# Designing a minibinder against a FAS1-like dehydratase domain

The target is a FAS1-like dehydratase domain-containing protein from Chloroflexota, possibly just one domain of it. Its site combines an exposed strand edge with a largely hydrophobic helical surface.

Target sequence: MNNSLTQDQPGKIYGPYDVSVSKSQSDEYCRIFGISPRRSLPPLIYVAFALTKLINELGIISKDFETIHGGQEVKWHKPVTPGEKITAKCKLKSNIERKKIRFASITVEYISGNDTIGKSTTVIIIKQG

Starting 63-residue minibinder: MLFKLIGISPKDDRAALEVFLYFAKRLIEENGLEIVDKRVRVSDDGKRIIVELELEPEDEEEQ

Structure prediction before any mutation:
């Protein structure tokens, strides 16, 4: 699991990742967070799934690093049906290192068919331990 | 062998906290990890919730 985030430049694309959330996974999310079940999926569940795929590809869960999720912005335009296949396209927006602390900002575009249905921005902070 | 995953969310932004918690749950499950310590606190300025998870691989450690 070798990650080159330390050498990546703004504009780099990660993925795209295919993300699909079943009805049962949606129900679990709602139960954990005390949300009434809905016909459409909560948009945040897709953000969490996409972030998991991104972090696994980046390989930044390591005994050599502390990995910090330092913020999340989410805008969602359309509801999503359980089982609907969403494509998450991730782009490195900024990647700055100061004194062994790396601040990376990654934007994610969520696509269903030909439509962008949502966007998120995630800040990841990596401290060399 | 200990990994650290930390989530920092604005105190008045429940959505950010939910995303972190569910992301962490998925990451832990997909990577065969287990939580060995969990701390939740409010930042010094009172504006952020900080969740610190200490994780270990299930397969690499023996009791």
């Amino acid at each position: 699991m070798n990650n080159s985030l330390t050498q990546d430049q703004p504009g780099k694309i990660y993925g795209p990742y295919d993300v699909s959330v079943s009805k049962s996974q949606s129900d679990e999310y709602c139960r954990i967070f005390g949300i009434s079940p809905r016909r459409s999926l909560p948009p945040l569940i897709y953000v969490a799934f996409a972030l998991t795929k991104l972090i696994n590809e980046l390989g930044i869960i390591s005994k050599d690093f502390e990995t910090i999720h330092g913020g999340q912005e989410v805008k969602w335009h359309k509801p999503v049906t359980p089982g609907e296949k969403i494509t998450a396209k991730c782009k490195l927006k900024s990647n700055i290192e100061r004194k062994k602390i790396r601040f990376a900002s990654i934007t994610v575009e969520y696509i269903s068919g030909n439509d962008t249905i949502g966007k998120s921005t995630t800040v990841i902070i990596i401290k060399q331990g | 062998m200990l990994f650290k995953l930390i989530g920092i969310s604005p105190k008045d932004d429940r959505a950010a906290l939910e995303v972190f918690l569910y992301f962490a749950k998925r990451l832990i499950e997909e990577n065969g990890l287990e939580i060995v310590d969990k701390r939740v606190r409010v930042s010094d300025d009172g504006k952020r919730i900080i969740v610190e998870l200490e994780l270990e691989p299930e397969d690499e450690e023996e009791q």

All structures and binding outcomes here are computational predictions, and none has been measured.

The binder's first strand pairs with target T67 and H69 through backbone hydrogen bonds. Its first helix lays V19, Y22, F23 and L27 against the target's helices. Each trial mutates the parent, meaning the best design so far.

## The helix face and its neighbouring strand

Trial 1 combines I8A, V19D and K25R and comes out far behind in the prediction. No reliable pose emerges, so any explanation rests on the parent. There, binder V19 sits against target L44, V47 and Q72, where burying an aspartate is probably costly. Alanine may also weaken position 8's packing on target I68.

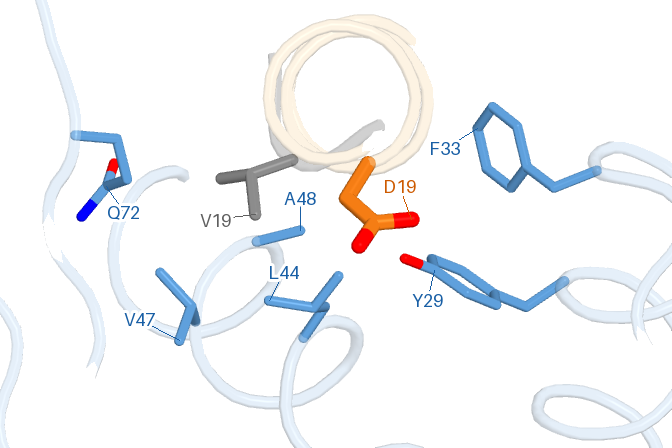
V19D overlaid on the parent's pose near target L44, V47 and Q72, with the old side chain gray, the new one orange and target residues blue. These views use one predicted model apiece and draw its polar contacts as dashes; some don't hold up in repeat predictions, and the text doesn't count them.

In trial 2, K4R with E18K is predicted to be strongly deleterious. The variant cannot be placed with confidence. Arginine could preserve binder K4's salt bridge to target E66, so suspicion falls on the charge reversal at E18, which in the parent hydrogen-bonds to target Y29 and rests on F33.

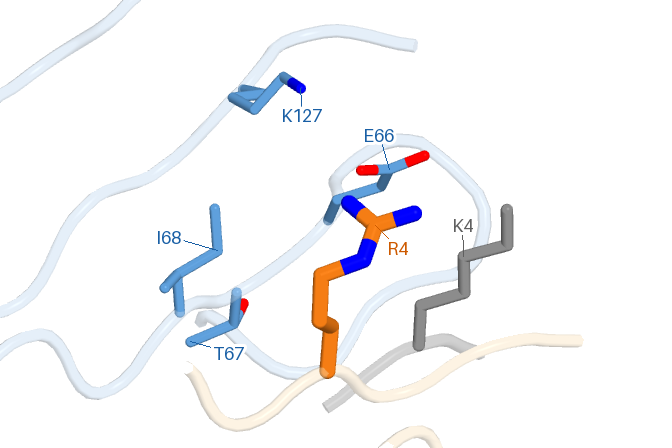
K4R on the parent's pose, beside target E66, T67 and I68.

With L5S, V19Y and F23R in trial 3, the modelled interface deteriorates sharply, leaving no dependable pose. The parent's F23 covers target A48, L51, T52 and I55, a patch offering little to a charged arginine. Tyrosine may crowd position 19, and serine offers less surface to target T67.

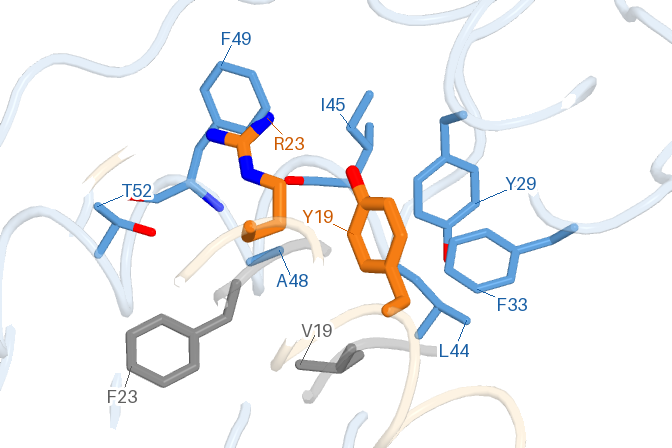
V19Y and F23R on the parent's pose, near target L44, A48 and T52.

Trial 4 makes M1A, I6M and F20M, which are predicted to diminish binding. In the parent, I6 packs against target I68 and F20 against target H69, while M1 only grazes the target. Flexible methionines may hold those contacts less firmly, but the new pose is too uncertain to tell.

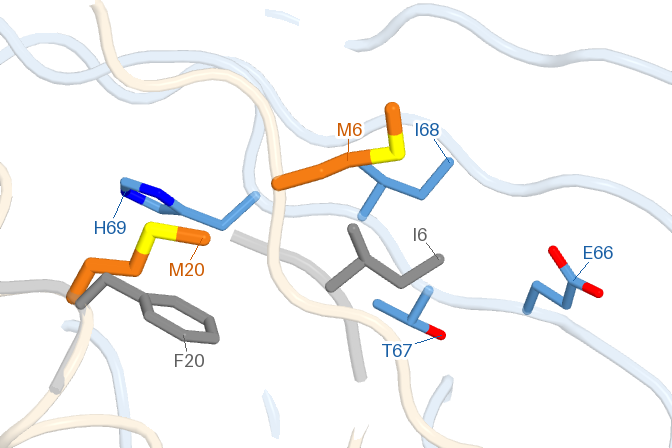
I6M and F20M on the parent's pose, along target E66 to H69.

F3H, I6L and E18K put trial 5 far behind in the prediction, with no settled placement. The charge reversal near target Y29 recurs, and histidine is a more polar partner for target I61, S62 and K63 than binder F3. Either could contribute.

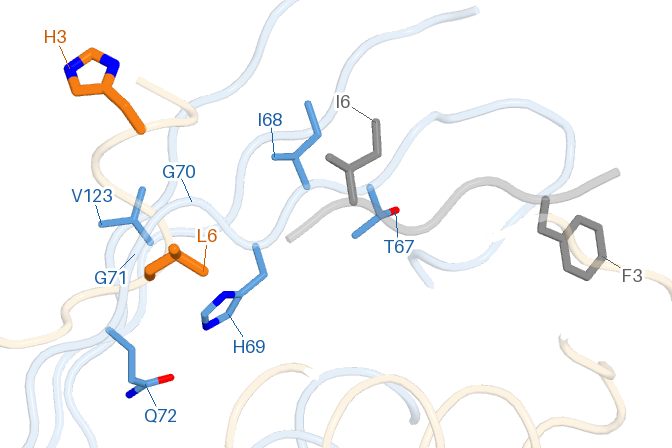
I6L and F3H on the parent's pose, with target T67, I68 and H69.

Trial 6, with K4Q, V19T and F20H, is predicted to diminish binding greatly. Its geometry is unresolved, but glutamine lacks the charge that pairs with target E66. Threonine is about valine's size, so any harm there probably comes from putting a hydroxyl beside target L44 and V47.

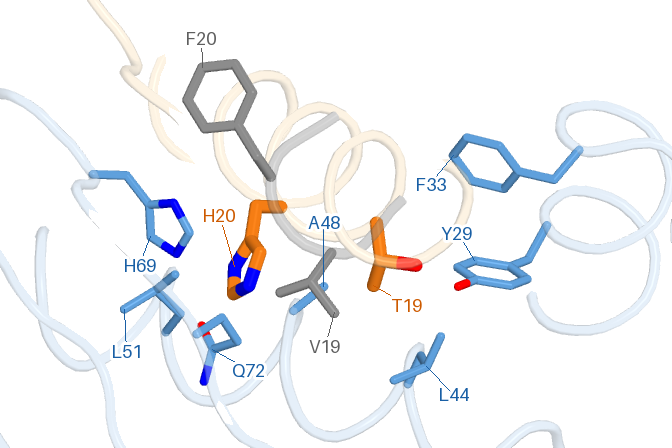
V19T and F20H on the parent's pose, near target L44, H69 and Q72.

Trial 7 brings F3L, E18K and F23P, and the modelled interface deteriorates severely. No trustworthy pose remains. Besides repeating the charge reversal, it swaps a large packing group for proline, which lacks a backbone NH and probably distorts the binder helix.

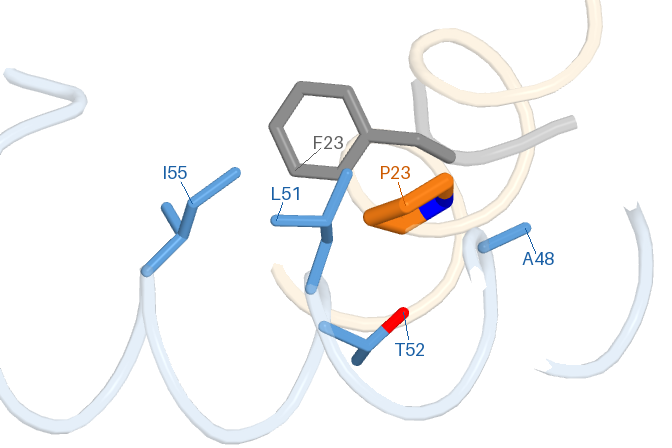
F23P with target A48, L51, T52 and I55.

## The rim of the helix

E18M, R26M and E30F, in trial 8, are predicted to be highly deleterious. The binding mode is uncertain, but these side chains cannot replace the hydrogen bonds from binder E18 to target Y29 and from binder E30 to target N56. Extra hydrophobic surface apparently does not compensate.

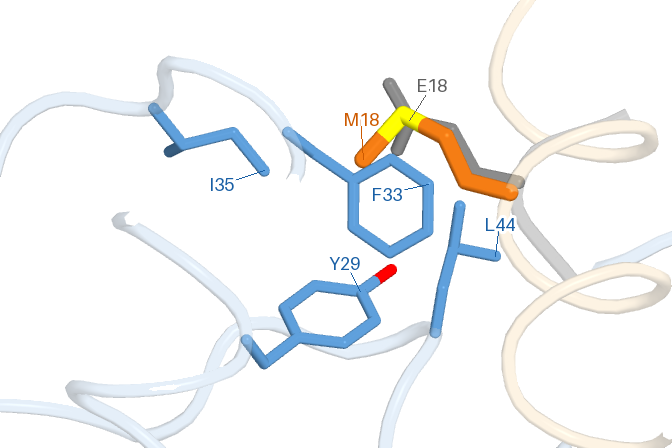
E18M with target Y29, F33, I35 and L44.

Trial 9 pairs D13R with L27R and lands far behind in the prediction, without a credible pose. The parent's D13 only brushes target Q72, whereas its L27 lies against target I55 and I61. A charge beside those isoleucines is the likelier problem.

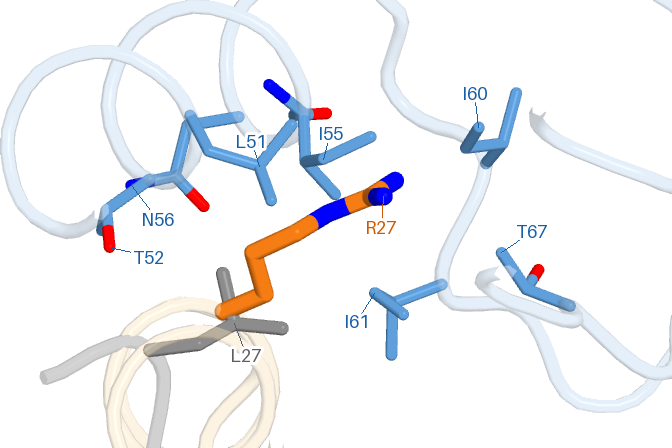
L27R on the parent's pose, near target I55, N56 and I61.

## The paired strands

In trial 10, I6K and G7H are predicted to boost binding greatly. Glycine hardly reaches target H69, but histidine packs against it and hydrogen-bonds to both its side chain and backbone. Binder K6 keeps the strand pairing and the contact with target I68, and adds packing on E66, although binder K4 loses its salt bridge there and binder E52 now lies near that like charge.

Filling the space beside target H69 and bringing a positive side chain to E66 are both plausible gains, and this trial cannot separate them. Both mutations are carried forward.

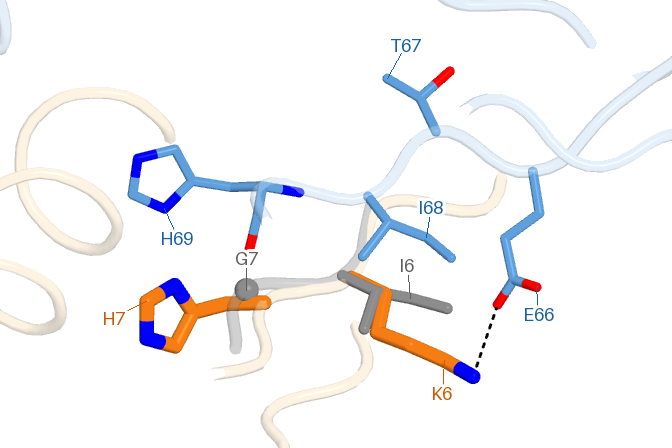
I6K and G7H with target E66, T67, I68 and H69.

## The central helix and the strand's side chains

Trial 11 introduces E18A, Y22R and R26Y, and the modelled interface deteriorates markedly. Binder Y22 hydrogen-bonds to target E28 and touches Y29, I32, F33, I45, A48 and F49, of which arginine retains only I45. Alanine gives up target Y29 and F33, and binder K25's salt bridge to target E28 disappears. Binder Y26 adds target A48, apparently too little in return.

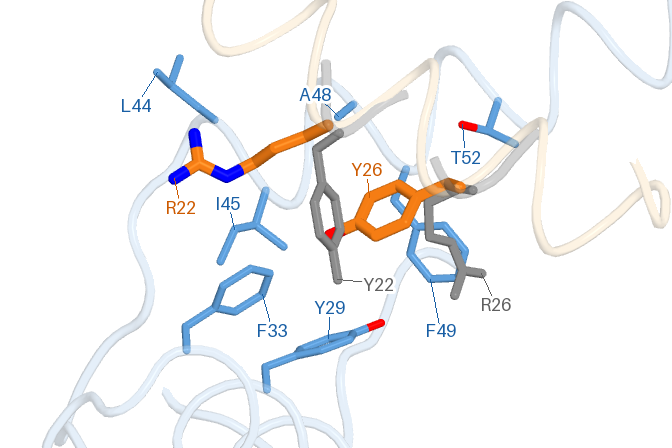
Y22R and R26Y with target Y29, I45, A48, F49 and T52.

K6E, D13L and Y22N leave trial 12 far behind in the prediction, its placement in doubt. Glutamate would put a like charge beside target E66, and asparagine is probably too small and polar for the hydrophobic patch under binder Y22.

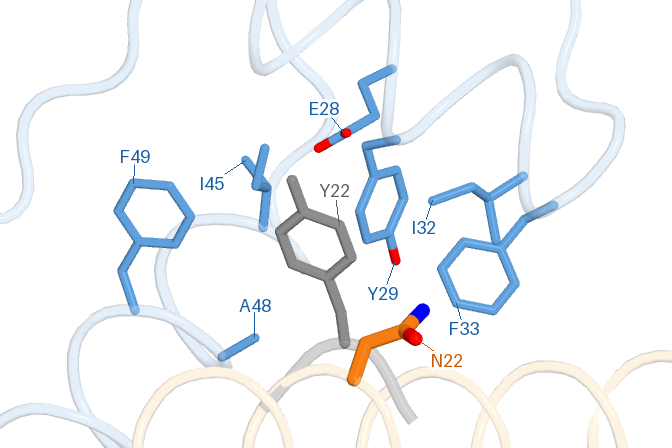
Y22N on the parent's pose, among target Y29, F33, I45 and F49.

Trial 13's K6Y, K25S and L27I are predicted to be deleterious. Tyrosine keeps the strand contacts of binder K6, but serine loses the salt bridge to target E28 and the packing on I32. Binder Y22's hydrogen bond to target E28 also goes, and position 27 trades target I61 for T52. The losses around E28 are a reasonable suspect.

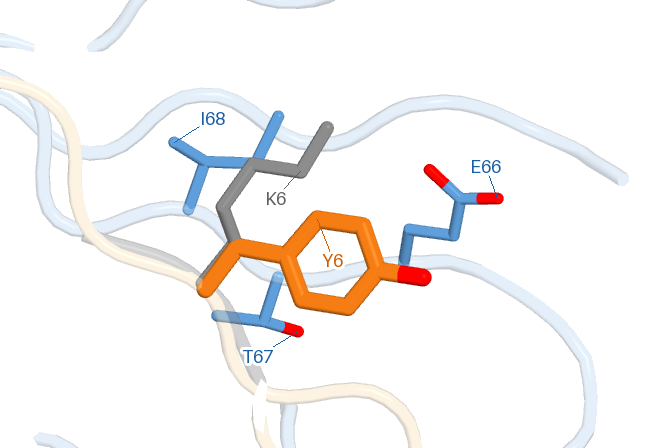
K6Y beside target E66, T67 and I68.

For trial 14, F3L and V19E are predicted to diminish binding substantially. Leucine retains target I61 but loses S62 and K63. Glutamate still meets target L44, V47 and Q72, yet proximity need not be favorable: a carboxylate there probably sheds water without gaining a countercharge.

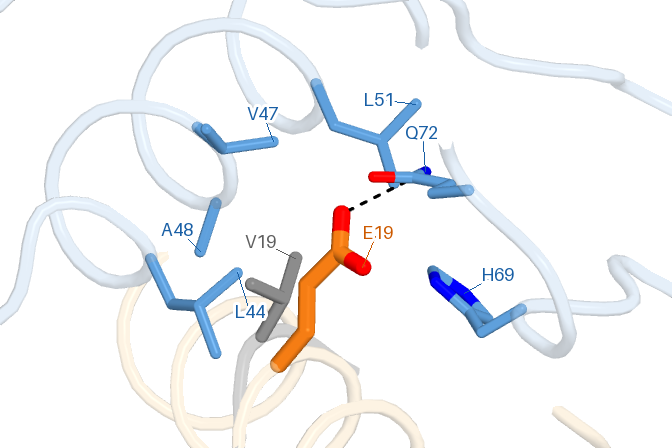
V19E with target L44, V47 and Q72.

Trial 15 makes M1G, V19I and F23M, and the modelled interface improves. Isoleucine keeps target L44, V47 and Q72, perhaps filling the space more fully, and binder A16 gains contact with Q72. Methionine retains only target A48 and L51, glycine largely lets go of K63, and binder H7 loses its bond to the target backbone. The contacts alone therefore do not explain the gain. All three mutations enter the parent.

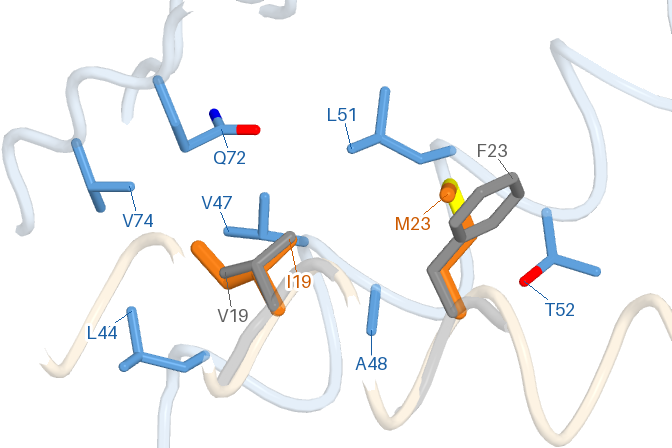
V19I and F23M with target L44, V47, A48, L51 and Q72.

## The periphery and the target's aromatic patch

With G1A, F20Y and E30Q, trial 16 comes out far behind in the prediction and yields no convincing pose. In the parent, F20 leans on target H69 and E30 hydrogen-bonds to target N56. The added hydroxyl may fit poorly, but these contacts do not clearly account for so large an effect.

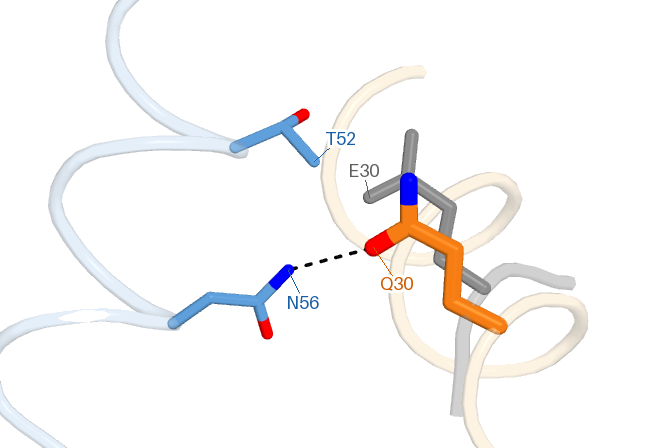
E30Q with target T52 and N56.

Trial 17, F3I plus A15D, is predicted to be neutral, so the parent stays. Isoleucine preserves the contacts with target I61, S62 and K63, suggesting that position 3 needs no aromatic ring. Aspartate still touches target L44, as alanine does.

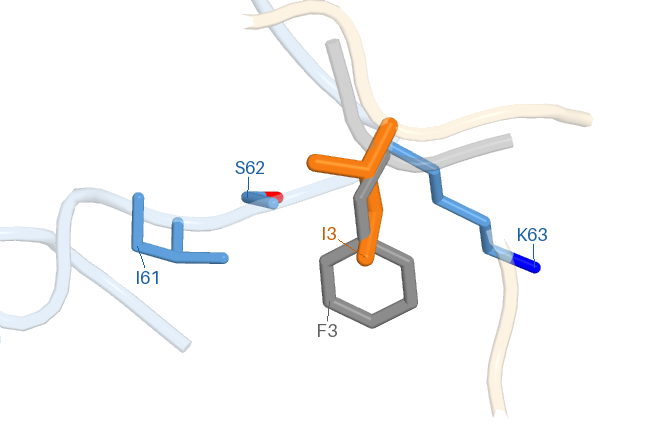
F3I with target I61, S62 and K63.

Y22H and E30L come out about level in the prediction in trial 18 and are not kept. Histidine holds target Y29, I45, A48 and F49 while losing E28, I32 and F33. Leucine gives up the hydrogen bond to target N56. Neither lost hydrogen bond seems essential here.

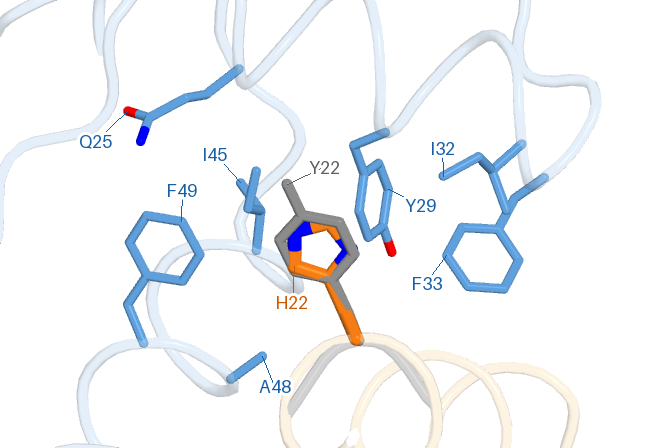
Y22H with target Y29, I45, A48 and F49.

Trial 19 combines F3I, Y22I and R26N and is predicted to leave binding roughly unchanged. Binder I22 retains most of tyrosine's packing, and I3 keeps its loop contacts. Binder N26 adds hydrogen bonds to target Y29 and T52, while binder E18 loses its bond to Y29 and binder K6 gains a salt bridge to target E66. Gains and losses may cancel, and the parent is retained.

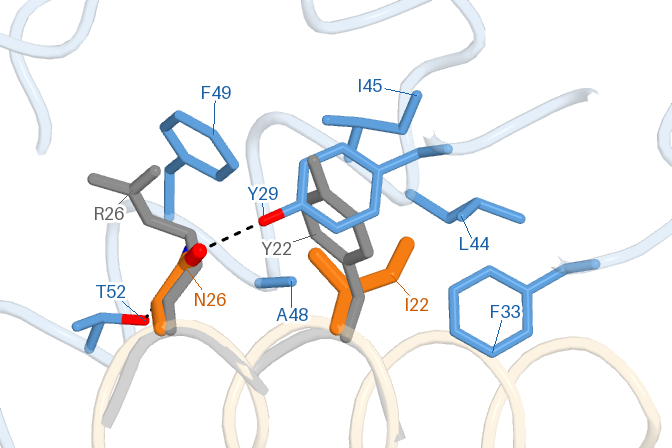
Y22I and R26N with target Y29, F33, F49 and T52.

## The whole interface

The best design comes from trial 15 and carries M1G, I6K, G7H, V19I and F23M. It is far ahead of the start in the prediction, with a confidently modelled interface.

Final sequence: GLFKLKHISPKDDRAALEIFLYMAKRLIEENGLEIVDKRVRVSDDGKRIIVELELEPEDEEEQ

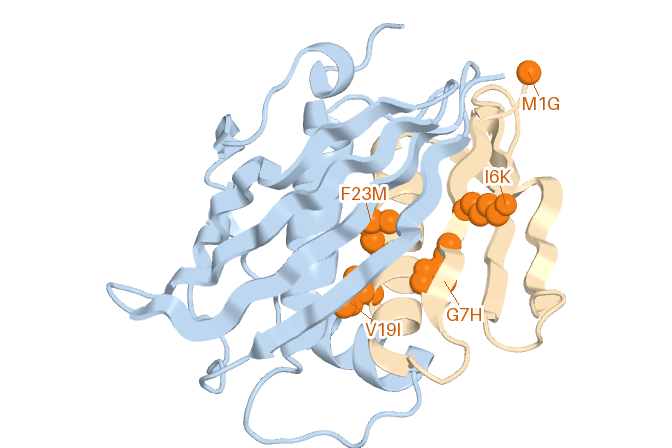
The final complex, with the target pale blue, the binder pale orange and side chains that differ from the start as orange spheres.

Because every trial changes several residues, preferences at single positions are inferences. Along the binder strand, the predictions favor backbone pairing with target T67 and H69, lysine at 6 beside target E66, and histidine at 7 against H69. Position 3 accepts phenylalanine or isoleucine.

On the binder helix, they favor a hydrophobic face: isoleucine or valine at 19, phenylalanine at 20, methionine or phenylalanine at 23, and leucine at 27. Position 22 seems to need coverage of target Y29, I45, A48 and F49, which tyrosine, histidine and isoleucine all supply. Binder E18 and K25 are worth keeping, since every variant replacing either falls behind, while positions 15, 26 and 30 allow some change.

The predictions argue against charges at binder positions 19, 23 and 27, an acid facing target E66, arginine or asparagine at 22, and proline within the helix.